# Design review of an antibody Fv against a LexA family protein

The target is a LexA family protein from Enterobacteriaceae.

Target sequence: RREVSALTDARKTLAYDFFRILRAPHEYVVRNRPSTFFVRAAGLSMINAGINDGAILVVDRSLTARHGSIVVALVDGEFTVKILHTYPELLLMPSNPAYKPIRVNPESLEIWGVVTFALNQFSHVHAR

Starting Fv, numbered sequentially along each chain: VH: QVQLQQSGSELVRPGASVKLSCKASGYTSPFASIHWVKQRPGQGLEWIGTIATWDGYTYYDEKFKNKATLTVDTSSSTAFMQLSSLTSEDSAVYFCTREDYPDRNVHSLDYWGQGTLVTVSA VL: QAVVTQESALTTSPGETVTLTCRSSTGAVTEDNPANWVQEKPDHFFTGLIGDTSYRLPGVPARFSGSLIGHKAALTITGAQTEDESVYFCALLINGLWVFGGGTKLTVL

Here is the predicted structure of the unmutated complex.
């Protein structure tokens, strides 16, 4: 077991710690319980932003989206996860060069929430 | 490697129209915006407008709205700019440049064509 | 009409740090006015250096950096080299339109 004081000293001089253990990760990612939701991502359009197919997204609906925010948006009756671009023009941008940008009409765009974290699953877990 | 090859120089009379081309090659994504820029001797650069290659959408600086028309032919990876009603004020070198959408959500004018000289003389 | 202003000329020496600036006639340059920096070598050879104010494009040497300094966009060359002798243009996004500056001629002696 590593001593807490030894970890503190390493952080002061150099960051040689390999990891920091978080005992209650839900408290780390859920900053406002009434506004925080978990949704499952599907597809590959955000793979270069580190969002794998099947990732669980932590979405905060109280945040105001701005240029560069990863958002869950409703476009033409369908939800999508993209990067919001507000300049030079209004676009929903994929993070994958094989996918085309989506040009949106401000009147038809609804930002459902801002993605704050993505949880990629690497080990398969079955629930019964 | 990305290259933008522009058409050759043009010598035209006042009142005529000219259509300039910008052929893209070597890029990894077909989704980009092509911007057009004017450079007169002794002047800085003037942004004319842009065209998106995936849907053909255009927008222009107001001073060029009735001067320039941007189009794209996706099958040949070529963008075009037509300049109409030419006057001596339109004599300049015209550049195309690519705005690519890199993975980090950055808008940049990364690659430039070699320029096309347009000379309008009576 | 918005005007973007750059120094007309600057002189530096190899190894020195030089900063080029880019000012807007409409007010302070902020994150709402992202800057692009472009290098022009002789015979109209243009290459991009910086996008979105501070993003160094792939392949651009690490001595080039972009930032906001005060009310202006800035291109800093840390440890200038003789090959950096060029004209440098900035473009600012102002009211939804790109506006280029007049260019700064950098001489490295």
């Amino acid at each position: 077991r590593r001593e807490v004081s030894a970890l503190t000293d390493a952080r002061k001089t150099l960051a040689y710690d390999f990891f920091r253990i978080l005992r209650a990760p839900h408290e780390y990612v859920v900053r406002n319980r009434p506004s925080t939701f978990f949704v499952r991502a599907a597809g590959l359009s955000m793979i270069n932003a580190g969002i794998n197919d099947g990732a669980i997204l932590v979405v905060d609906r109280s945040l105001t989206a701005r240029h560069g925010s990863i958002v869950v948006a409703l476009v033409d009756g369908e939800f999508t996860v993209k990067i919001l671009h507000t300049y030079p023009e209004l676009l929903l941008m994929p993070s994958n060069p094989a996918y085309k940008p989506i040009r949106v009409n401000p009147e038809s765009l609804e930002i459902w929430g801002v993605v704050t974290f993505a949880l990629n699953q690497f080990s398969h877990v079955h629930a019964r | 490697q990305v290259q933008l090859q522009q058409s050759g120089s043009e010598l035209v009379r006042p009142g005529a129209s000219v259509k300039l081309s910008c052929k893209a090659s070597g890029y990894t994504s077909p989704f980009a915006s092509i911007h057009w820029v004017k450079q007169r001797p002794g002047q800085g650069l003037e942004w004319i407008g842009t065209i998106a290659t995936w849907d053909g959408y255009t927008y222009y600086d107001e001073k060029f709205k009735n001067k320039a028309t941007l189009t794209v032919d996706t099958s040949s990876s070529t963008a075009f700019m037509q300049l109409s009603s030419l006057t001596s004020e339109d004599s300049a070198v015209y550049f195309c440049t690519r705005e690519d959408y890199p993975d980090r959500n950055v808008h940049s004018l990364d690659y430039w064509g070699q320029g096309t000289l347009v000379t309008v003389s009576a | 009409q918005a005007v973007v202003t750059q120094e007309s000329a600057l002189t530096t020496s190899p190894g020195e740090t030089v900063t080029l600036t880019c000012r807007s006639s409409t007010g302070a340059v902020t994150e709402d006015n992202p800057a692009n920096w472009v290098q022009e070598k002789p015979d109209h050879f243009f290459t991009g250096l910086i996008g979105d104010t501070s993003y160094r494009l792939p392949g651009v040497p690490a001595r080039f950096s972009g930032s906001l300094i005060g009310h202006k966009a800035a291109l800093t060359i840390t440890g200038a080299q003789t090959e950096d002798e060029s004209v440098y243009f900035c473009a600012l996004l102002i009211n939804g339109l790109w506006v280029f500056g007049g260019g700064t001629k950098l001489t490295v002696l």

All structures and outcomes are computed rather than measured, with each effect judged by comparing predicted interfaces.

## CDR-L3 and the heavy-chain loops

Step 1 puts arginine in place of light Leu93 in CDR-L3 and is predicted to weaken binding greatly. The leucine rests against target Tyr87 and Pro88, whereas the variant has no reliable pose. A charged side chain probably suits these rings poorly.

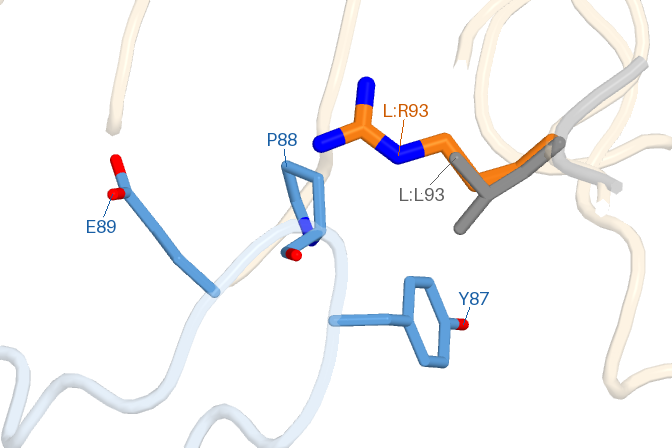
Arginine (orange) in place of light Leu93 (gray), overlaid on the parent pose beside target Tyr87, Pro88 and Glu89 (blue). Throughout, dashed lines are the polar contacts of just the one model drawn; the text counts only contacts that most of the models share.

Step 2 combines proline in place of heavy Phe31 with arginine in place of heavy Tyr57, and underperforms badly in silico. Phe31 in CDR-H1 lies against target Tyr99, Lys100 and Pro101, and Tyr57 in CDR-H2 against target Arg103. The variant cannot be placed with confidence. Lost aromatic surface or repulsion between arginines could each be responsible.

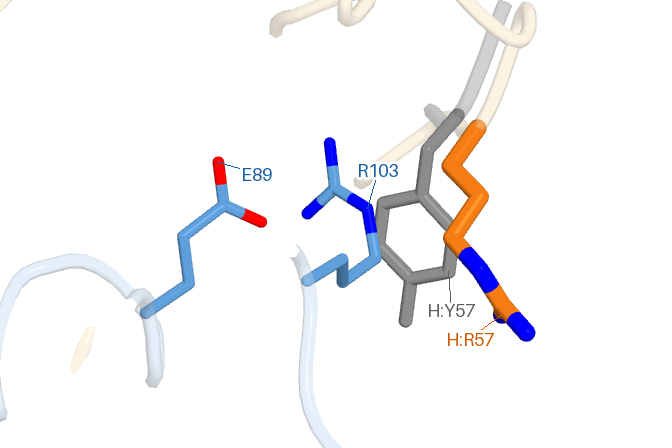
Arginine in place of heavy Tyr57, overlaid on the parent pose near target Glu89 and Arg103.

Step 3, tyrosine in place of heavy Glu99 in CDR-H3, is predicted to strengthen binding. The glutamate only grazes target Pro88, while the tyrosine packs against it. Aromatic rings pair well with proline, which may outweigh the loss of hydrogen bonds from heavy Ser29 to the target Pro97 backbone and from heavy Asn105 to target His85. This variant becomes the parent sequence.

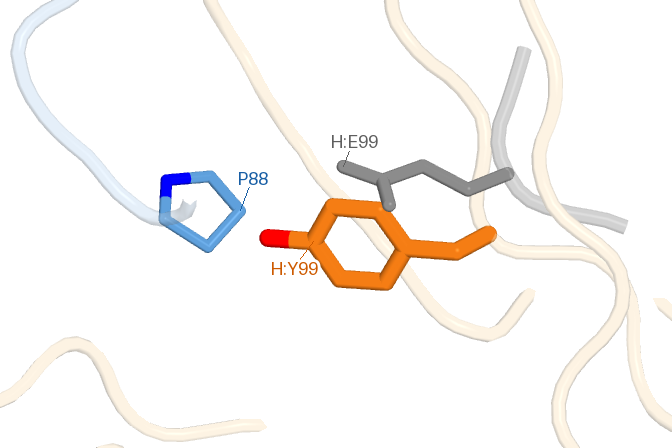
Tyrosine in place of heavy Glu99, beside target Pro88.

With histidine in place of heavy Thr28 and leucine in place of light Pro34, step 4 underperforms in silico. In CDR-H1, the histidine gives up the threonine's faint contact with target Pro97. In CDR-L1, the leucine keeps the proline's contact with target Tyr87 and also reaches Pro88. These contacts do not readily explain the decline, and neither mutation is kept.

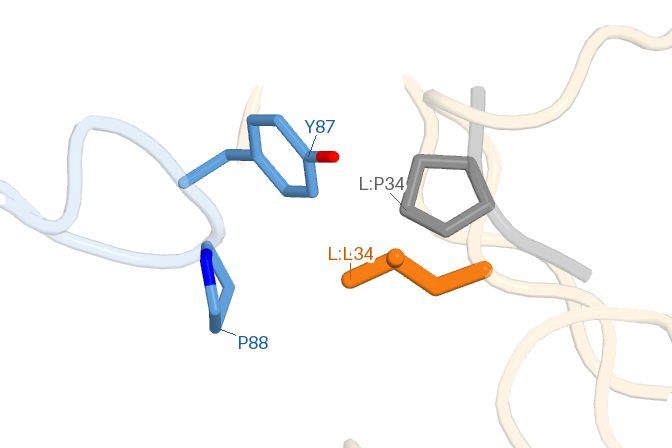
Leucine in place of light Pro34, beside target Tyr87 and Pro88.

## Aromatic and polar contacts across the interface

Step 5 introduces leucine in place of heavy Asp103 and glutamine in place of light Trp98. Predicted binding weakens sharply. Asp103 in CDR-H3 brushes target Asn48, Ile83 and Ser95, and Trp98 in CDR-L3 brushes target Pro88. No dependable pose emerges for the variant, so either residue may matter more than its faint contacts suggest, perhaps by shaping its loop.

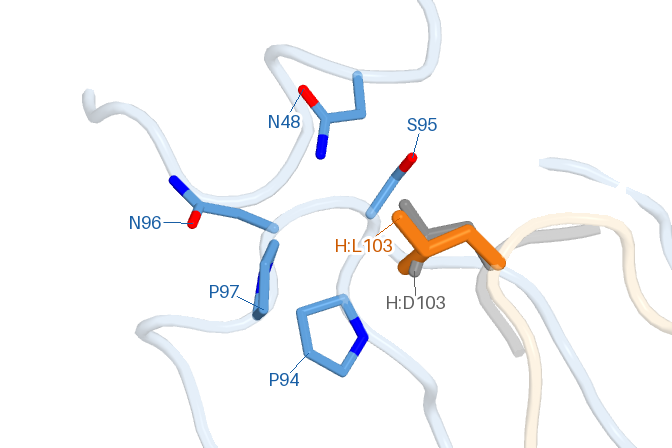
Leucine in place of heavy Asp103, with target Asn48 and Pro94 through Pro97.

In step 6, tyrosine in place of heavy Phe31 and asparagine in place of heavy Asp55 underperform by a wide margin in silico. In the parent sequence, Phe31 nestles among target Met93, Pro94, Pro97, Tyr99, Lys100 and Pro101, while Asp55 in CDR-H2 forms a salt bridge with target Arg103. The new pose is uncertain. The added hydroxyl may be costly to bury, and a neutral amide cannot preserve the charge pair.

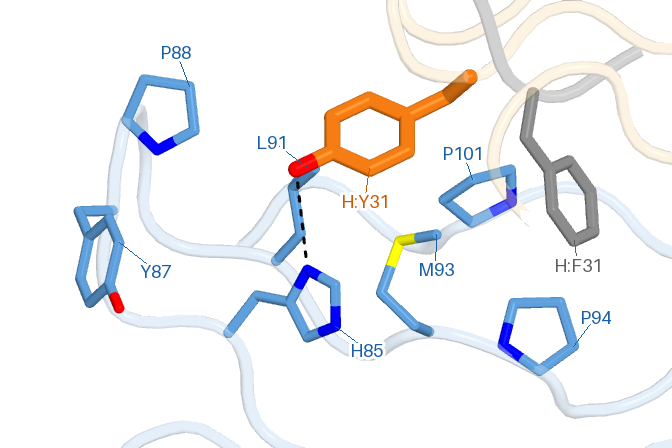
Tyrosine in place of heavy Phe31, with target residues including Met93, Pro94 and Pro101.

Step 7 brings threonine in place of heavy Tyr57, glutamine in place of heavy Tyr101 and serine in place of heavy His107, and is predicted to weaken binding severely. Tyr57 leans on target Arg103. In CDR-H3, Tyr101 covers target Pro88, Leu91 and Met93 and hydrogen-bonds to Glu89, while His107 hydrogen-bonds to target His85 and touches Pro88. The variant finds no convincing pose, plausibly because too much ring surface is removed at once.

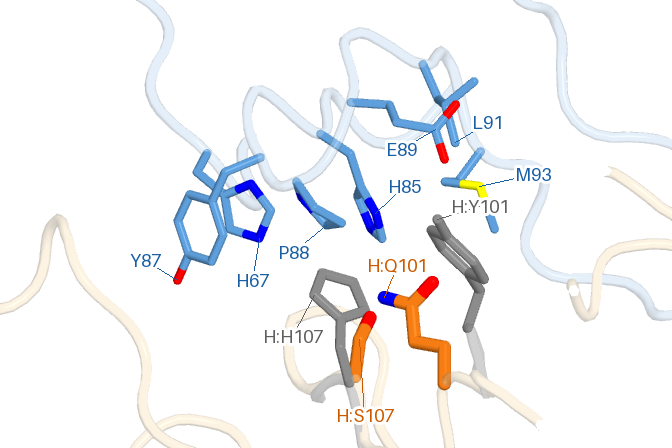
Glutamine in place of heavy Tyr101 and serine in place of heavy His107, overlaid on the parent pose near target His85, Pro88, Glu89 and Met93.

Step 8 has tryptophan in place of heavy Phe31, tyrosine in place of heavy Ala52 and glutamine in place of heavy Asp103. It greatly underperforms in silico. Phe31 is already well surrounded, Ala52 in CDR-H2 just reaches target Arg103, and Asp103 lies near target Asn48. Every replacement is larger, so crowding is possible, although the new contacts cannot be trusted.

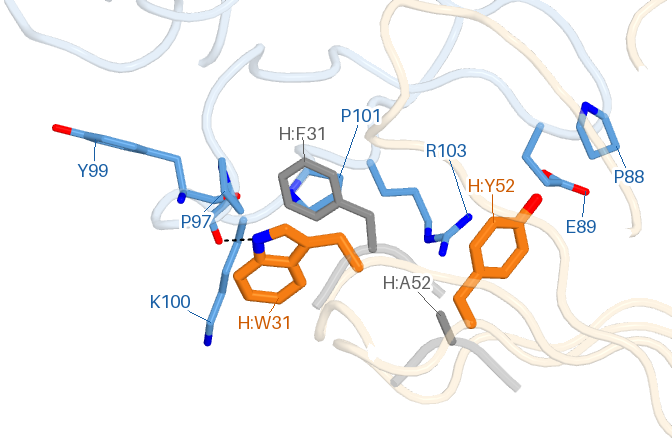
Tryptophan in place of heavy Phe31 and tyrosine in place of heavy Ala52, with target residues including Pro97, Pro101 and Arg103.

## Around target Tyr87 and Pro88

Phenylalanine in place of light Pro34, step 9, is predicted to weaken binding drastically. The proline sits against target Tyr87, and the phenylalanine variant has no settled pose. Together with step 4, this suggests that CDR-L1 benefits from proline's compact shape or rigid backbone.

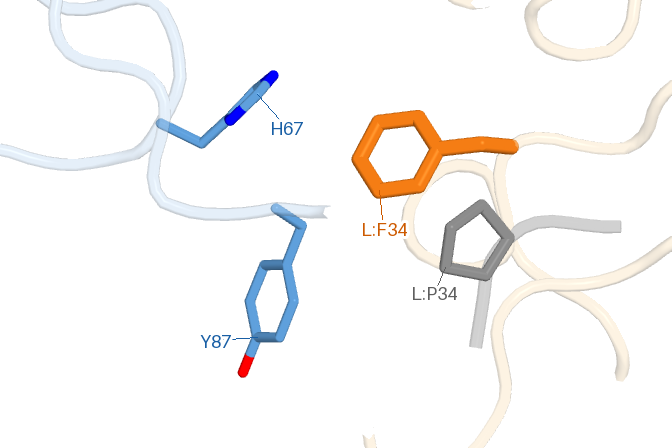
Phenylalanine in place of light Pro34, with target His67 and Tyr87.

Step 10 pairs leucine in place of heavy Tyr101 with tyrosine in place of light Pro34, and heavily underperforms in silico. Its placement is unresolved. Leucine cannot reproduce the hydrogen bond to target Glu89, and the tyrosine resembles the ring tried beside target Tyr87 in step 9, so either could contribute.

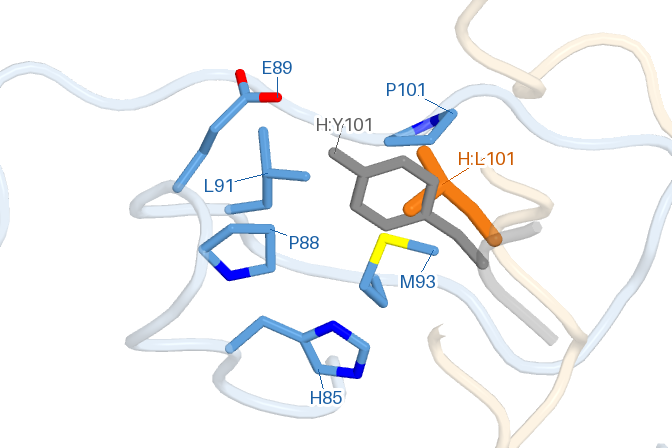
Leucine in place of heavy Tyr101, overlaid on the parent pose near target Pro88, Glu89, Leu91 and Met93.

## CDR-H2 near target Pro101 and Arg103

Step 11 sets aspartate in place of heavy Tyr57, and predicted binding is much weaker. An acid could in principle pair with target Arg103, against which the tyrosine packs, but no credible pose results. In this background, the charge apparently does not compensate for the missing ring.

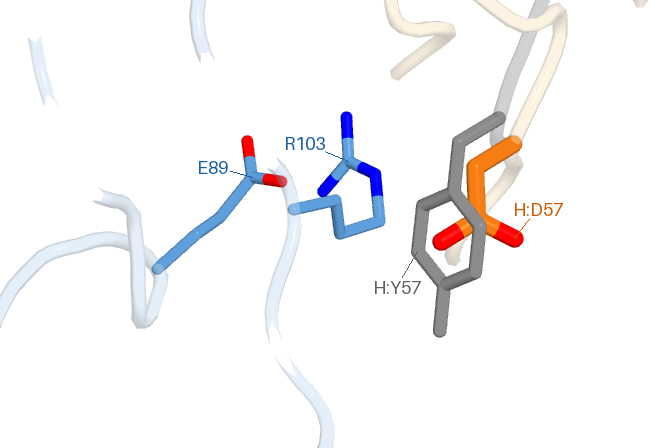
Aspartate in place of heavy Tyr57, overlaid on the parent pose near target Glu89 and Arg103.

Step 12, lysine in place of heavy Trp54, strongly underperforms in silico. The tryptophan spans target Leu91 and Pro101, while the variant's position is uncertain. A flexible, charged chain is probably a poor substitute for a broad ring on this nonpolar patch.

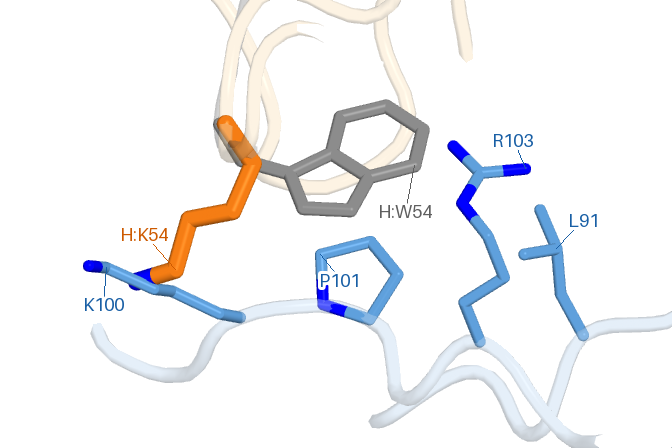
Lysine in place of heavy Trp54, overlaid on the parent pose near target Leu91, Lys100, Pro101 and Arg103.

Glutamine in place of heavy Ala52 and histidine in place of heavy Asn105 make up step 13, which is predicted to weaken binding greatly. Ala52 skims target Arg103, and Asn105 in CDR-H3 skims target His67, Gly68 and His85. The variant lacks a reliable pose. As in step 8, heavy position 52 may have little room, though it is never changed alone. The parent sequence is still that of step 3.

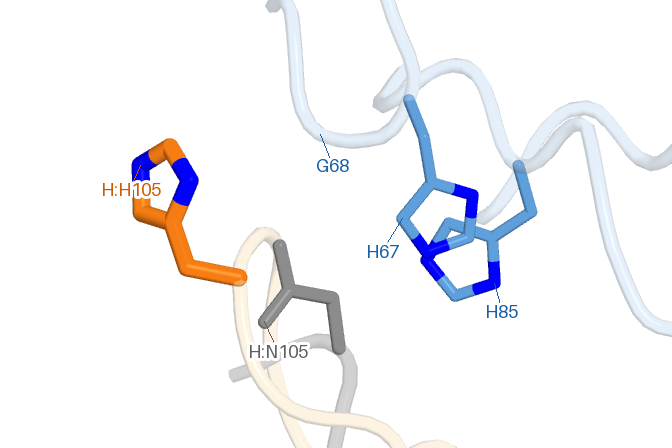
Histidine in place of heavy Asn105, with target His67, Gly68 and His85.

## The light-chain loops and CDR-H2

Step 14 puts asparagine in place of heavy Thr58 and phenylalanine in place of light Asp52, and outperforms the parent sequence in silico. Heavy position 58 has no consistent target contact before or after. In CDR-L2, the aspartate hardly reaches target Tyr87, but the phenylalanine packs against both Tyr87 and His67, whose rings plausibly favor an aromatic partner. Elsewhere, heavy Asp103 gains a backbone hydrogen bond to target His85, and light Trp98 settles against target Pro88. Both mutations carry forward, their separate effects unresolved by this step.

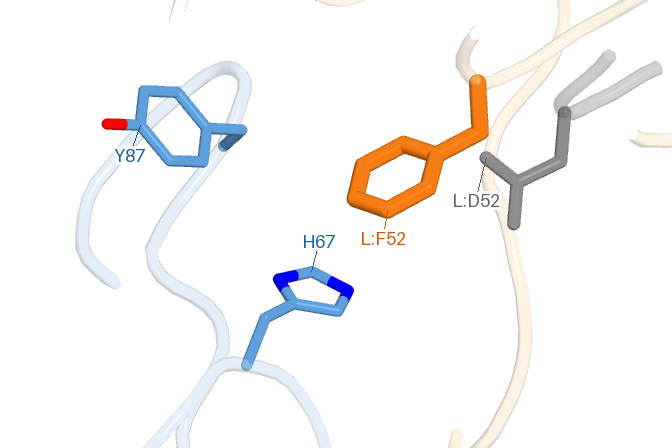
Phenylalanine in place of light Asp52, beside target His67 and Tyr87.

In step 15, aspartate in place of heavy Tyr57 and valine in place of light Asn36 are predicted to weaken binding sharply. Asn36 in CDR-L1 has no lasting target contact, and Tyr57 still lies against target Arg103. The variant cannot be positioned reliably, perhaps again because that ring is lost, and the parent sequence stays unchanged.

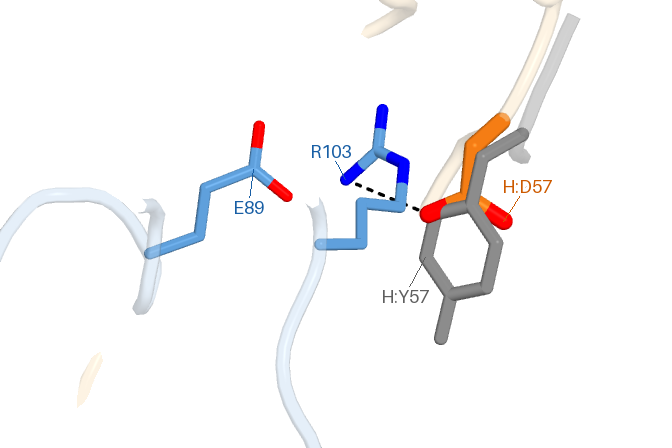
Aspartate in place of heavy Tyr57, with target Glu89 and Arg103.

Step 16 combines aspartate in place of heavy Tyr57, glutamate in place of heavy Asp110 and valine in place of light Asn36. It is predicted to strengthen binding. The pose shifts, and heavy Asp57 replaces the tyrosine's packing with a salt bridge and a backbone hydrogen bond to target Arg103. Light Val36 packs against target Tyr87, and heavy Glu110 in CDR-H3 grazes it, where neither predecessor holds a steady contact.

Heavy Ser33 also gains a hydrogen bond to target Glu89, and heavy Trp54 meets target Lys100 and hydrogen-bonds to the Pro101 backbone. In exchange, heavy Pro30 leaves target Pro97, heavy Asp55 loses its salt bridge, and heavy Asp103 loses its bond to target His85.

Only Glu110 separates this variant from step 15, so it makes the difference in this background. Its faint contact does not explain why, though the longer side chain may favor the shifted pose. All three mutations enter the parent sequence.

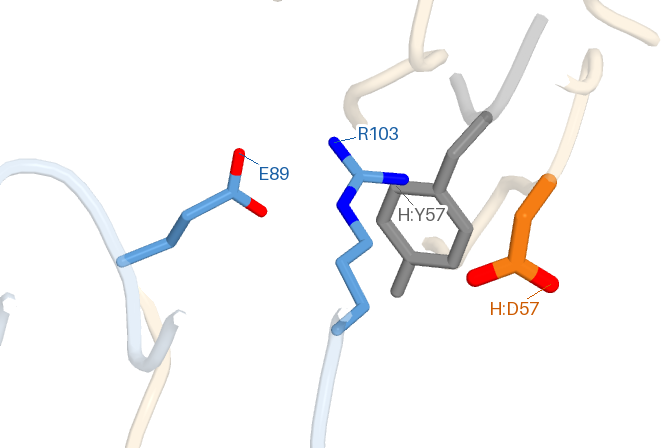
Aspartate in place of heavy Tyr57, shown with target Glu89 and Arg103.

Step 17 restores aspartate in place of light Phe52 and underperforms severely in silico. Packing against target His67 and Tyr87 dwindles to a slight touch on Tyr87, and the pose moves again. Heavy Asp55 regains its salt bridge and heavy Asp57 lies against target Arg103, but Asp57 also approaches the like charge of target Glu89. Heavy Phe31 leaves target Pro97, and the hydrogen bonds just gained by heavy Ser33 and Trp54 disappear. This reversal isolates the value of light Phe52, which may steady the whole pose and is retained.

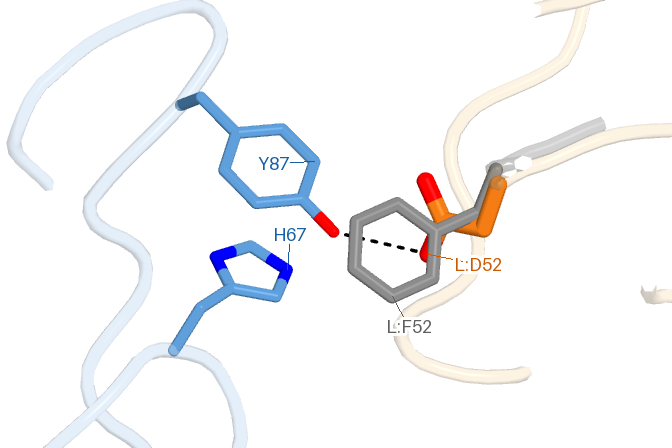
Aspartate in place of light Phe52, with the parent binder overlaid on the new pose beside target His67 and Tyr87.

## The whole interface

The best design comes from step 16: VH: QVQLQQSGSELVRPGASVKLSCKASGYTSPFASIHWVKQRPGQGLEWIGTIATWDGDNYYDEKFKNKATLTVDTSSSTAFMQLSSLTSEDSAVYFCTRYDYPDRNVHSLEYWGQGTLVTVSA VL: QAVVTQESALTTSPGETVTLTCRSSTGAVTEDNPAVWVQEKPDHFFTGLIGFTSYRLPGVPARFSGSLIGHKAALTITGAQTEDESVYFCALLINGLWVFGGGTKLTVL

It carries heavy Asp57, Asn58, Tyr99 and Glu110 with light Val36 and Phe52. It far outperforms the starting design in silico, and its interface is predicted with moderate confidence.

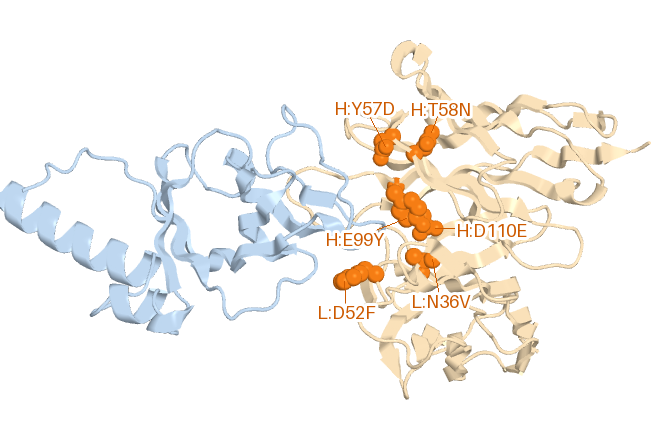
The final complex, with the target pale blue, the binder pale orange and side chains that differ from the start as orange spheres.

The predictions favor aromatic and nonpolar side chains around target His67, Tyr87 and Pro88. The clearest evidence is for phenylalanine at light 52 and tyrosine at heavy 99, each preferred to an acid. Proline at light 34 and leucine at light 93 are worth keeping, and light Val36 and Trp98 add to the same patch. Along target Leu91 to Pro101, the favored design retains the rings of heavy Phe31, Trp54 and Tyr101, although only Trp54 is tested alone.

Polar contacts complete the modelled interface. Heavy Ser33, Thr50, Asp57 and Tyr59 form a network around target Glu89 and Arg103, heavy Asp103 and Arg104 hydrogen-bond to target Asn48, and light Glu31 pairs with target Arg66. Aspartate at heavy 57 is favored only in the company of heavy Glu110 and light Val36; in the other backgrounds tried, designs with tyrosine fare better.

The predictions argue against arginine at light 93, lysine at heavy 54, aspartate at light 52 and bulky residues at light 34. Overall, they favor keeping the target's rings covered with nonpolar surface and judging each new charge in the pose that the whole sequence produces.